# Shaping a nanobody against the RNA polymerase alpha C-terminal domain

How does a binder cover leucines, a methionine and a phenylalanine when acidic and basic side chains lie right beside them? That is the problem posed by this site on the C-terminal domain of the RNA polymerase alpha chain.

Target sequence: MDSFSQSNHFLLNLPITELSLSENFKLRSKLMGFFTLQDIIGTNQKDLHELEDYSEHWYFEFVDFLRRKDLLNLLG

Starting nanobody: EVQLVESGGGVVQPGGSLRLSCAASGFIMSRVMMYWYRQAAGIERELIARIAPFGNTNYVDSVKGRFTISRDNSENTMYLQMNSLRAEDTGLYYCAKTRLLDDGLTVIDIWGQGTLVTVSS

Predicted starting complex, target first:
């Protein structure tokens, strides 16, 4: 049981606009209809790649943010 | 060819209802954020409602509770149900989609031609 990992779970439900992520990430997330990181995590990978505003750079930044916050295990 | 075609505008009395349609071709509407704008005489176009790819909707305060945006993915068509219409709702109504450019700027990719809504007694 990792208490430090659980201490960062609150970030998943904050507005993405409040997080330390790039302005491009925040804008793309809004255009795809994502308000929180939990919204992204809960989206099927196939459906995610079909969105017009999806980019590999955006997804890399998302994954890197989760890694830096010790939340990467949530992607399975 | 990417196109948007609005329809359903007309003349209606205060308190009445209208349903606008926005038919899209050349792209899949459910894969992008879609918008309704309106323009009254002498005023710049204003955003009034939007619908996200997964169906989440947002409205400006002046129409919240009276207008409902929806989408039929099988018909690639978006709708705006307008109830309890007021004189100040008179204007030309447009649907639109945006595109994010490589440099991070958002632009309106395409507008429809507009459909006129007149609310008069």
């Amino acid at each position: 049981m990792d208490s430090f990992s659980q201490s960062n779970h609150f970030l998943l439900n904050l507005p993405i606009t409040e997080l330390s992520l790039s302005e491009n990430f925040k804008l793309r997330s809004k255009l795809m209809g994502f308000f929180t990181l939990q919204d992204i995590i809960g989206t099927n990978q196939k459906d995610l790649h079909e969105l017009e505003d999806y980019s590999e750079h955006w997804y890399f930044e998302f994954v890197d943010f989760l890694r830096r916050k010790d939340l990467l295990n949530l992607l399975g | 060819e990417v196109q948007l075609v609005e329809s359903g505008g007309g003349v209606v009395q205060p308190g009445g209802s209208l349903r606008l349609s926005c038919a899209a071709s050349g792209f899949i509407m459910s894969r992008v954020m879609m918008y309704w704008y309106r323009q009254a005489a002498g005023i710049e176009r204003e955003l009034i409602a939007r619908i996200a790819p997964f169906g989440n909707t947002n409205y400006v305060d002046s129409v919240k509770g009276r207008f409902t945006i929806s989408r039929d993915n099988s018909e690639n068509t978006m709708y705006l149900q307008m109830n309890s219409l007021r004189a100040e709702d008179t204007g030309l109504y447009y649907c639109a989609k945006t595109r994010l450019l490589d440099d991070g700027l958002t632009v309106i990719d395409i507008w429809g031609q507009g459909t006129l809504v007149t609310v008069s007694s």

Every structure here is predicted, and every effect is computed from the modelled interface rather than measured. Residues are numbered sequentially along each chain, without an antibody numbering scheme.

At the start, the binder's CDR1 loop meets target L31, E50 and E52, while CDR2 covers target M32, F34, T43 and L51. In CDR3, L100 leans on a target helix and K97 forms a salt bridge with target E52.

## M33S

Problem: What happens when M33, in the binder's CDR1, becomes serine?

Solution: The variant ranks worse and cannot be placed reliably on the target. Methionine rests against target L31, which a short, polar serine probably cannot cover.

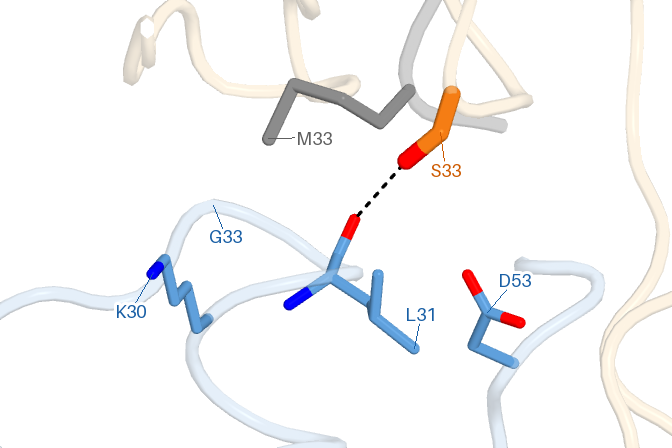
M33S near target K30, L31 and G33, with the old side chain gray, the new one orange and target residues blue. Here and below, any dashes link polar atoms that lie close in one sampled model; the text counts only contacts that most of the models share.

## R50Q and P53Y

Problem: How does CDR2 respond to glutamine at 50 and tyrosine at 53?

Solution: Predicted binding is weaker, with no dependable pose. Binder R50 starts near the like charge of target K30, and P53 nestles against target M32 and L51. Tyrosine may be too bulky there, but the two mutations cannot be judged separately.

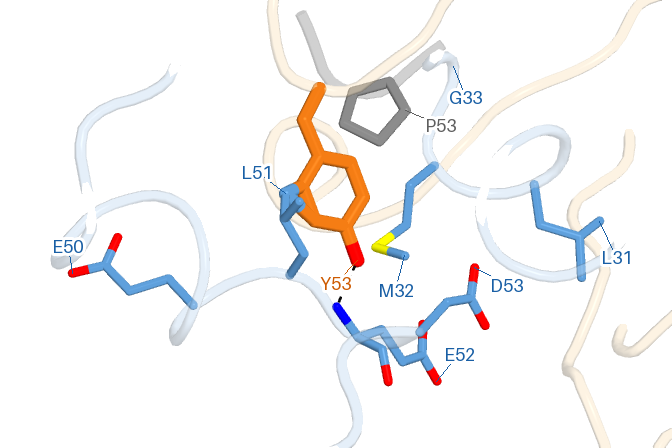
P53Y among target M32, L51 and their neighbours.

## M33E

Problem: What does glutamate do at binder position 33?

Solution: The modelled interface deteriorates, and the pose becomes uncertain. Glutamate approaches methionine's length, but its charge is presumably a poor partner for target L31.

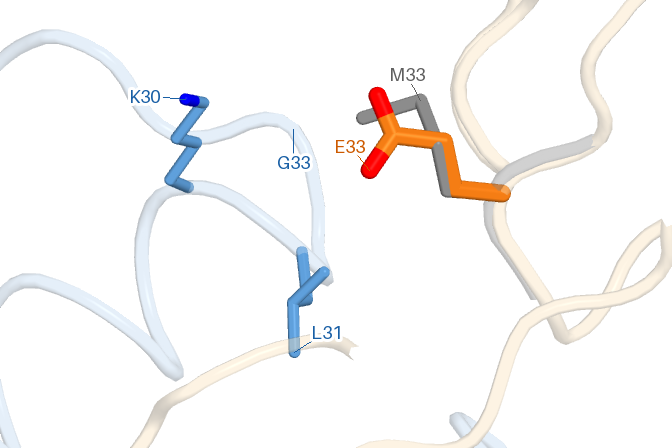
M33E laid onto the earlier pose, beside target K30, L31 and G33.

## R31E and L100P

Problem: What follows from glutamate at 31 in CDR1 and proline at 100 in CDR3?

Solution: The pair is predicted to diminish binding, and no convincing pose emerges. Binder R31 originally touches target E50 and shares a backbone hydrogen bond with E52, while binder L100 covers target L27, R28 and L31. Repulsion between acids, a loop distorted by proline, or both could be responsible.

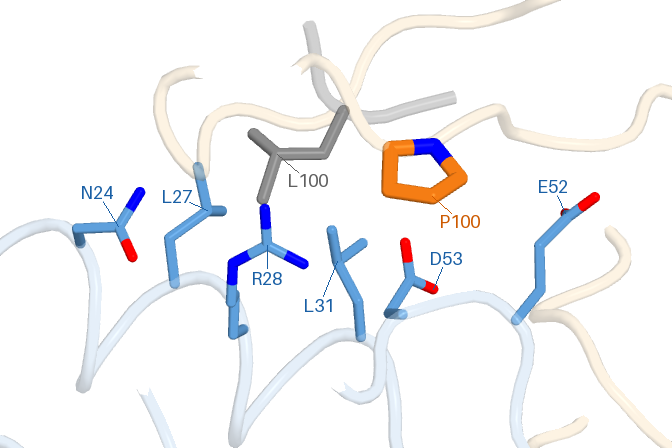
L100P laid onto the earlier pose, near target L27, R28 and L31.

## R50D

Problem: Does reversing the charge at binder position 50 matter?

Solution: The ranking hardly moves, so R50 stays. Aspartate removes the positive charge near target K30 but finds no lasting contact of its own.

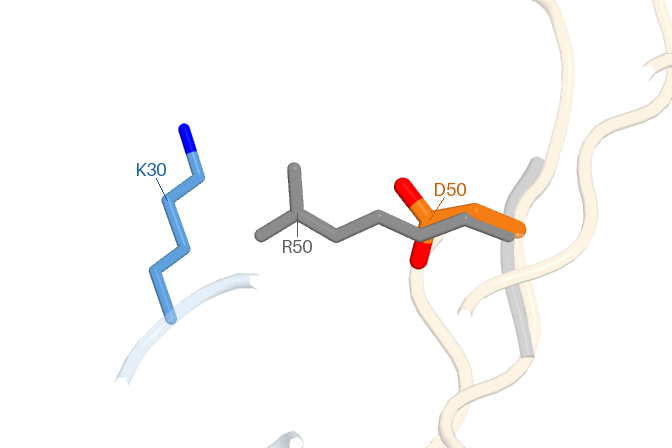
R50D beside target K30.

## M33I

Problem: How does another hydrophobic residue, isoleucine, fare at binder position 33?

Solution: It ranks worse and leaves the placement unresolved. Hydrophobicity alone seems insufficient, and methionine's flexible, unbranched chain may fit better against target L31.

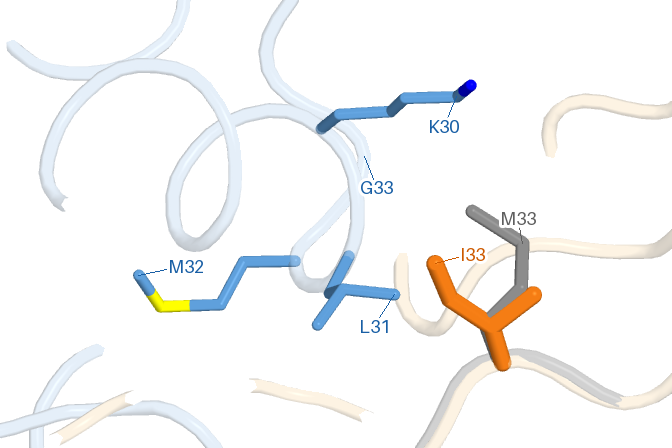
M33I laid onto the earlier pose, with target K30 through G33.

## T98W

Problem: What if T98 in CDR3 grows into tryptophan?

Solution: The modelled interface improves, making this the best design so far. Threonine only grazes target L31 and E52, whereas the broad indole ring lies against K30 and L31, plausibly burying more nonpolar surface. Binder M33 adds a backbone hydrogen bond to target L31 and contact with G33. Binder R50 leaves target K30 and settles against F35.

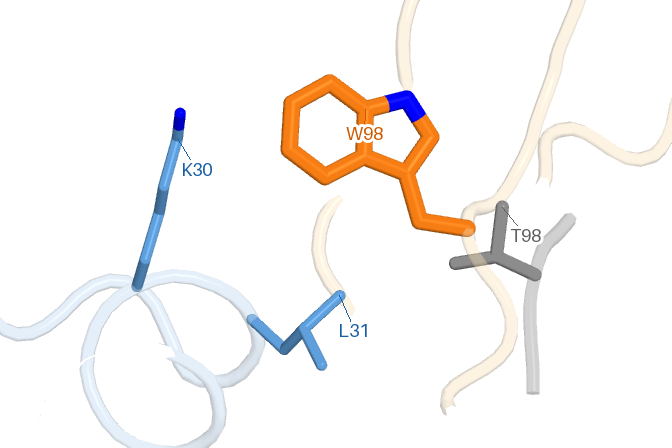
T98W beside target K30 and L31.

## D109F

Problem: With W98 in place, what does phenylalanine at 109 in CDR3 do?

Solution: Predicted binding is essentially unchanged, and the mutation is not kept. Neither side chain consistently reaches the target.

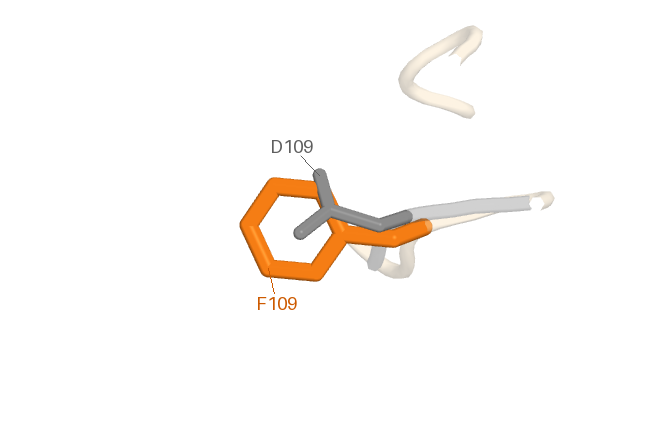
D109F, with no target residue near enough to draw.

## F54W

Problem: What comes of a larger aromatic ring at 54 in CDR2?

Solution: The variant ranks about level, so F54 stays. Both rings touch target F34 and T43, with tryptophan exchanging D47 for L51. Binder M33 gains target M32, but binder P53 loses it and binder L100 loses target L31. These trades may simply cancel.

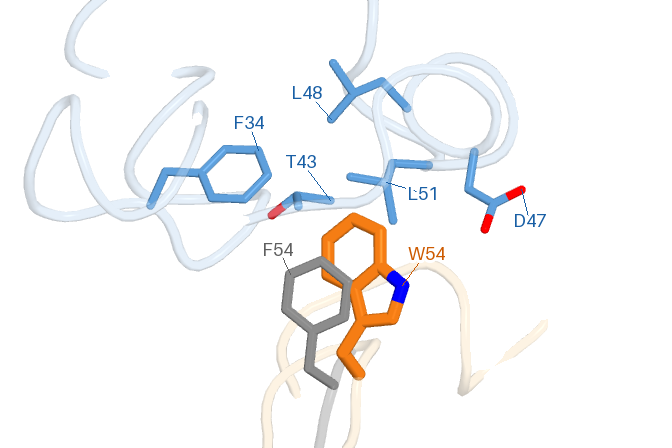
F54W among target F34, T43, D47 and L51.

## W98A

Problem: What happens when binder W98 is trimmed to alanine?

Solution: Predicted binding is far weaker, without a trustworthy pose. A lone methyl group probably cannot replace the ring's contact with target K30 and L31.

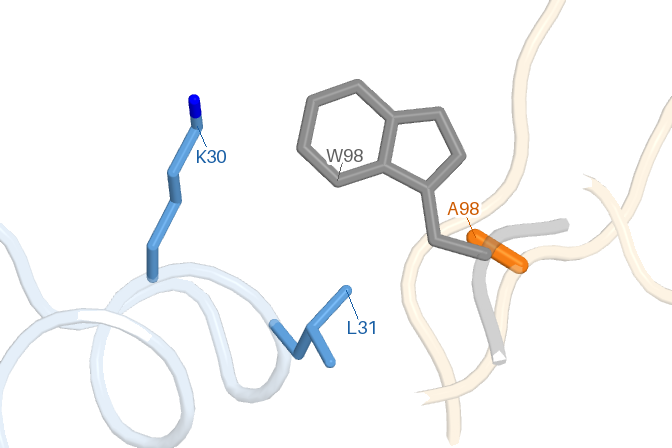
W98A beside target K30 and L31.

## Y35V

Problem: How does the W98 design take to valine in place of Y35 in CDR1?

Solution: The mutation is predicted to boost binding and is carried forward. Neither residue holds a target contact, so the effect appears indirect. Binder V107 now meets target L31, while binder M33 and L100 stop packing against it and M33 also loses target G33. These shifts do not clearly explain the gain.

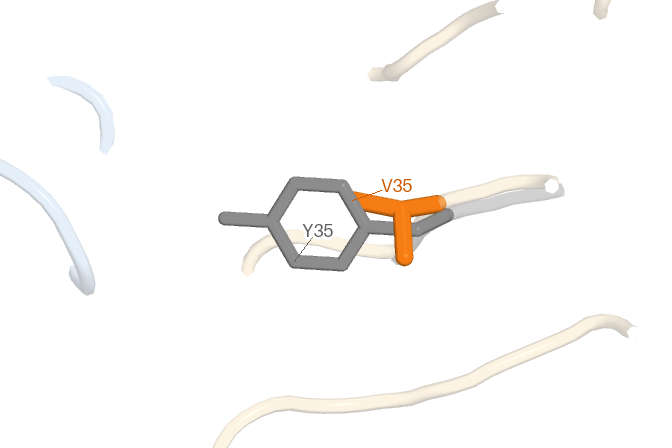
Y35V, with no target residue within drawing range.

## D109F alongside V35 and W98

Problem: What does D109F do now that the binder carries V35?

Solution: It ranks worse and is dropped. Position 109 still has no stable target partner, and binder L100 regains target L31, so the contacts leave the decline unexplained.

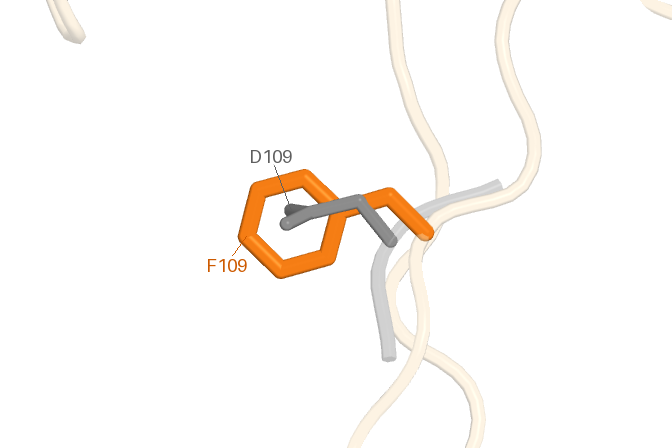
D109F, with no target residue close enough to show.

## R31K

Problem: Does it matter whether binder position 31 holds arginine or lysine?

Solution: The modelled interface holds steady, and R31 is retained. Lysine keeps both the contact with target E50 and the backbone hydrogen bond to E52. Either long, positive side chain seems to suit this acidic edge.

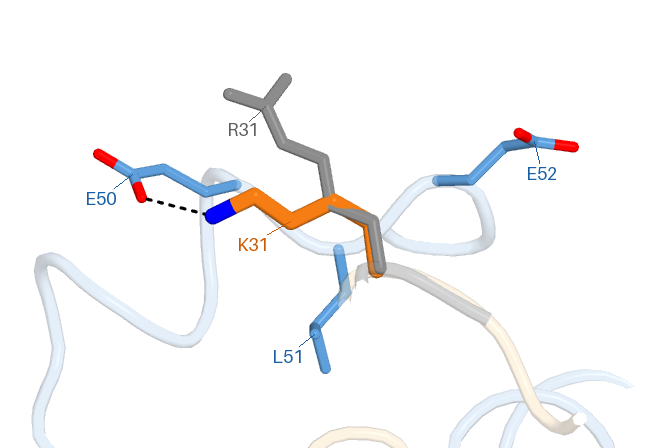
R31K beside target E50, L51 and E52.

## W98T and D109F

Problem: What if binder position 98 returns to threonine while 109 becomes phenylalanine?

Solution: Predicted binding is stronger, and both mutations enter the best design so far. T98 touches target L31 but gives up tryptophan's contact with K30, and binder F109 still finds no regular partner. Binder N56 gains a hydrogen bond to the backbone of target G33. Binder M33 trades its backbone bond with target L31 for packing, and binder R50 is again near target K30.

Since D109F alone ranks worse on the same design, threonine appears preferable to tryptophan once V35 and F109 are present, perhaps because it lets the loops settle differently. Whether F109 itself helps is unresolved.

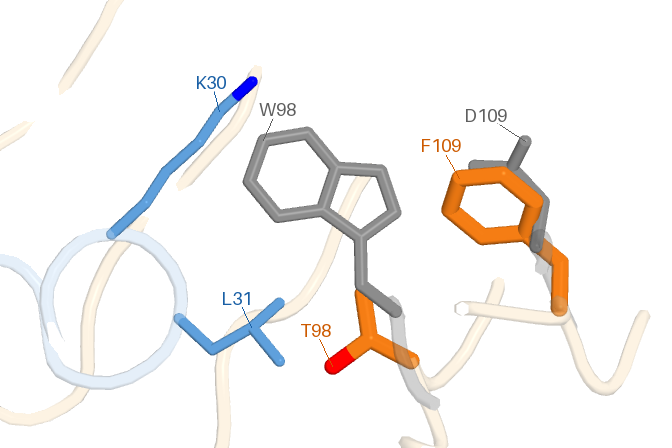
W98T and D109F, with target K30 and L31.

## R50K and L100F

Problem: How does the binder fare with lysine at 50 and phenylalanine at 100?

Solution: The modelled interface deteriorates sharply. Lysine keeps a positive charge near target K30, while phenylalanine retains leucine's contacts with target L27, R28 and L31 and adds D53. Binder G104 gains a backbone hydrogen bond to target R28, but binder F54, N56 and L105 lose their links to target D47, G33 and E23, respectively. The ring may displace its neighbours, though neither mutation is tested alone.

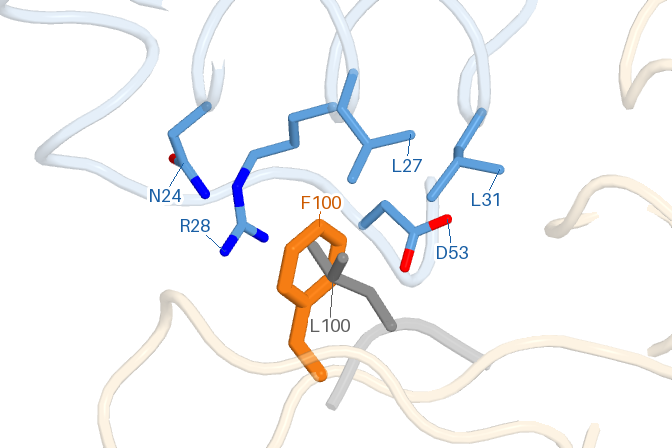
L100F among target L27, R28, L31 and D53.

## V32R

Problem: What does arginine do in place of V32 in CDR1?

Solution: It is predicted to diminish binding greatly. Arginine keeps valine's contact with target E52 and even adds a salt bridge, so the contacts do not account for the loss. Binder K97 already pairs with that glutamate, and a second bulky cation may be costly to accommodate.

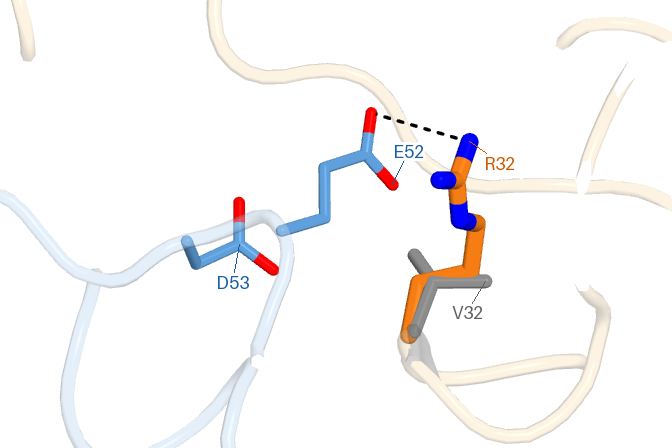
V32R beside target E52 and D53.

## R31V and P53E

Problem: What results from valine at binder position 31 and glutamate at 53?

Solution: The variant ranks far worse, and the pose shifts. Valine preserves arginine's contacts with target E50 and E52. Glutamate keeps proline's partners, target M32 and L51, adds packing with L31 and D53, and hydrogen bonds to the backbones of L31, E52 and D53. It also brings its negative charge close to target D53. Repulsion and charge burial may outweigh the new bonds, although losing binder R31 could contribute.

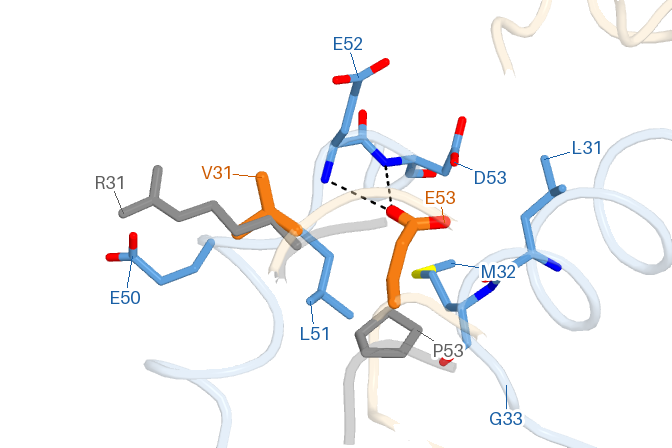
P53E and R31V, with target L31, M32 and E50 through D53.

## The design and what the target wants

The overall best design carries Y35V and D109F, with position 98 back at threonine. It ranks far better than the start, and its interface is predicted with confidence.

Final sequence: EVQLVESGGGVVQPGGSLRLSCAASGFIMSRVMMVWYRQAAGIERELIARIAPFGNTNYVDSVKGRFTISRDNSENTMYLQMNSLRAEDTGLYYCAKTRLLDDGLTVIFIWGQGTLVTVSS

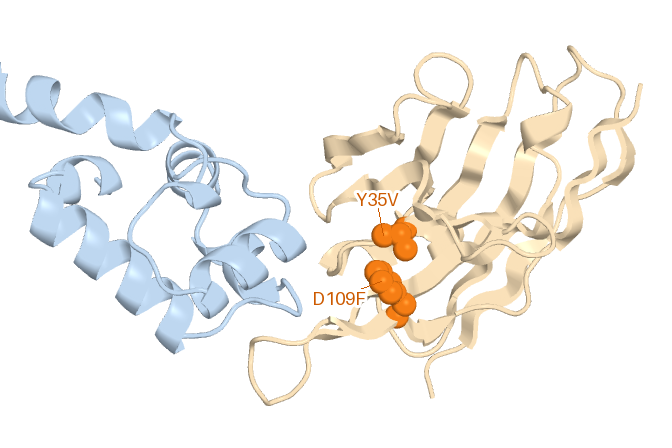
The final complex, with the target pale blue, the binder pale orange, and the changed side chains V35 and F109 as orange spheres.

The predictions favor close, largely nonpolar cover around target L31, supplied by binder M33, T98, L100 and V107. Methionine is preferred at 33 over serine, glutamate or isoleucine, and leucine is the safest choice at 100. Position 98 takes threonine or tryptophan depending on the rest of the binder, whereas alanine fares badly.

In CDR2, they favor keeping compact P53 against target M32 and L51, and an aromatic ring at 54 against target F34 and T43. The acidic edge at target E50 and E52 suits a binder with arginine or lysine at 31, a small valine at 32 and a salt bridge from K97. Hydrogen bonds from binder N56 and G104 to target G33 and N24, and binder L105 against target E23, complete the interface.

The predictions argue against arginine at binder position 32 and, less certainly because the mutations come in pairs, against tyrosine or glutamate at 53 and proline or phenylalanine at 100. Extra contacts need not strengthen predicted binding, and positions with no lasting target contact, such as 35 and 109, are best judged in combination with the rest of the design.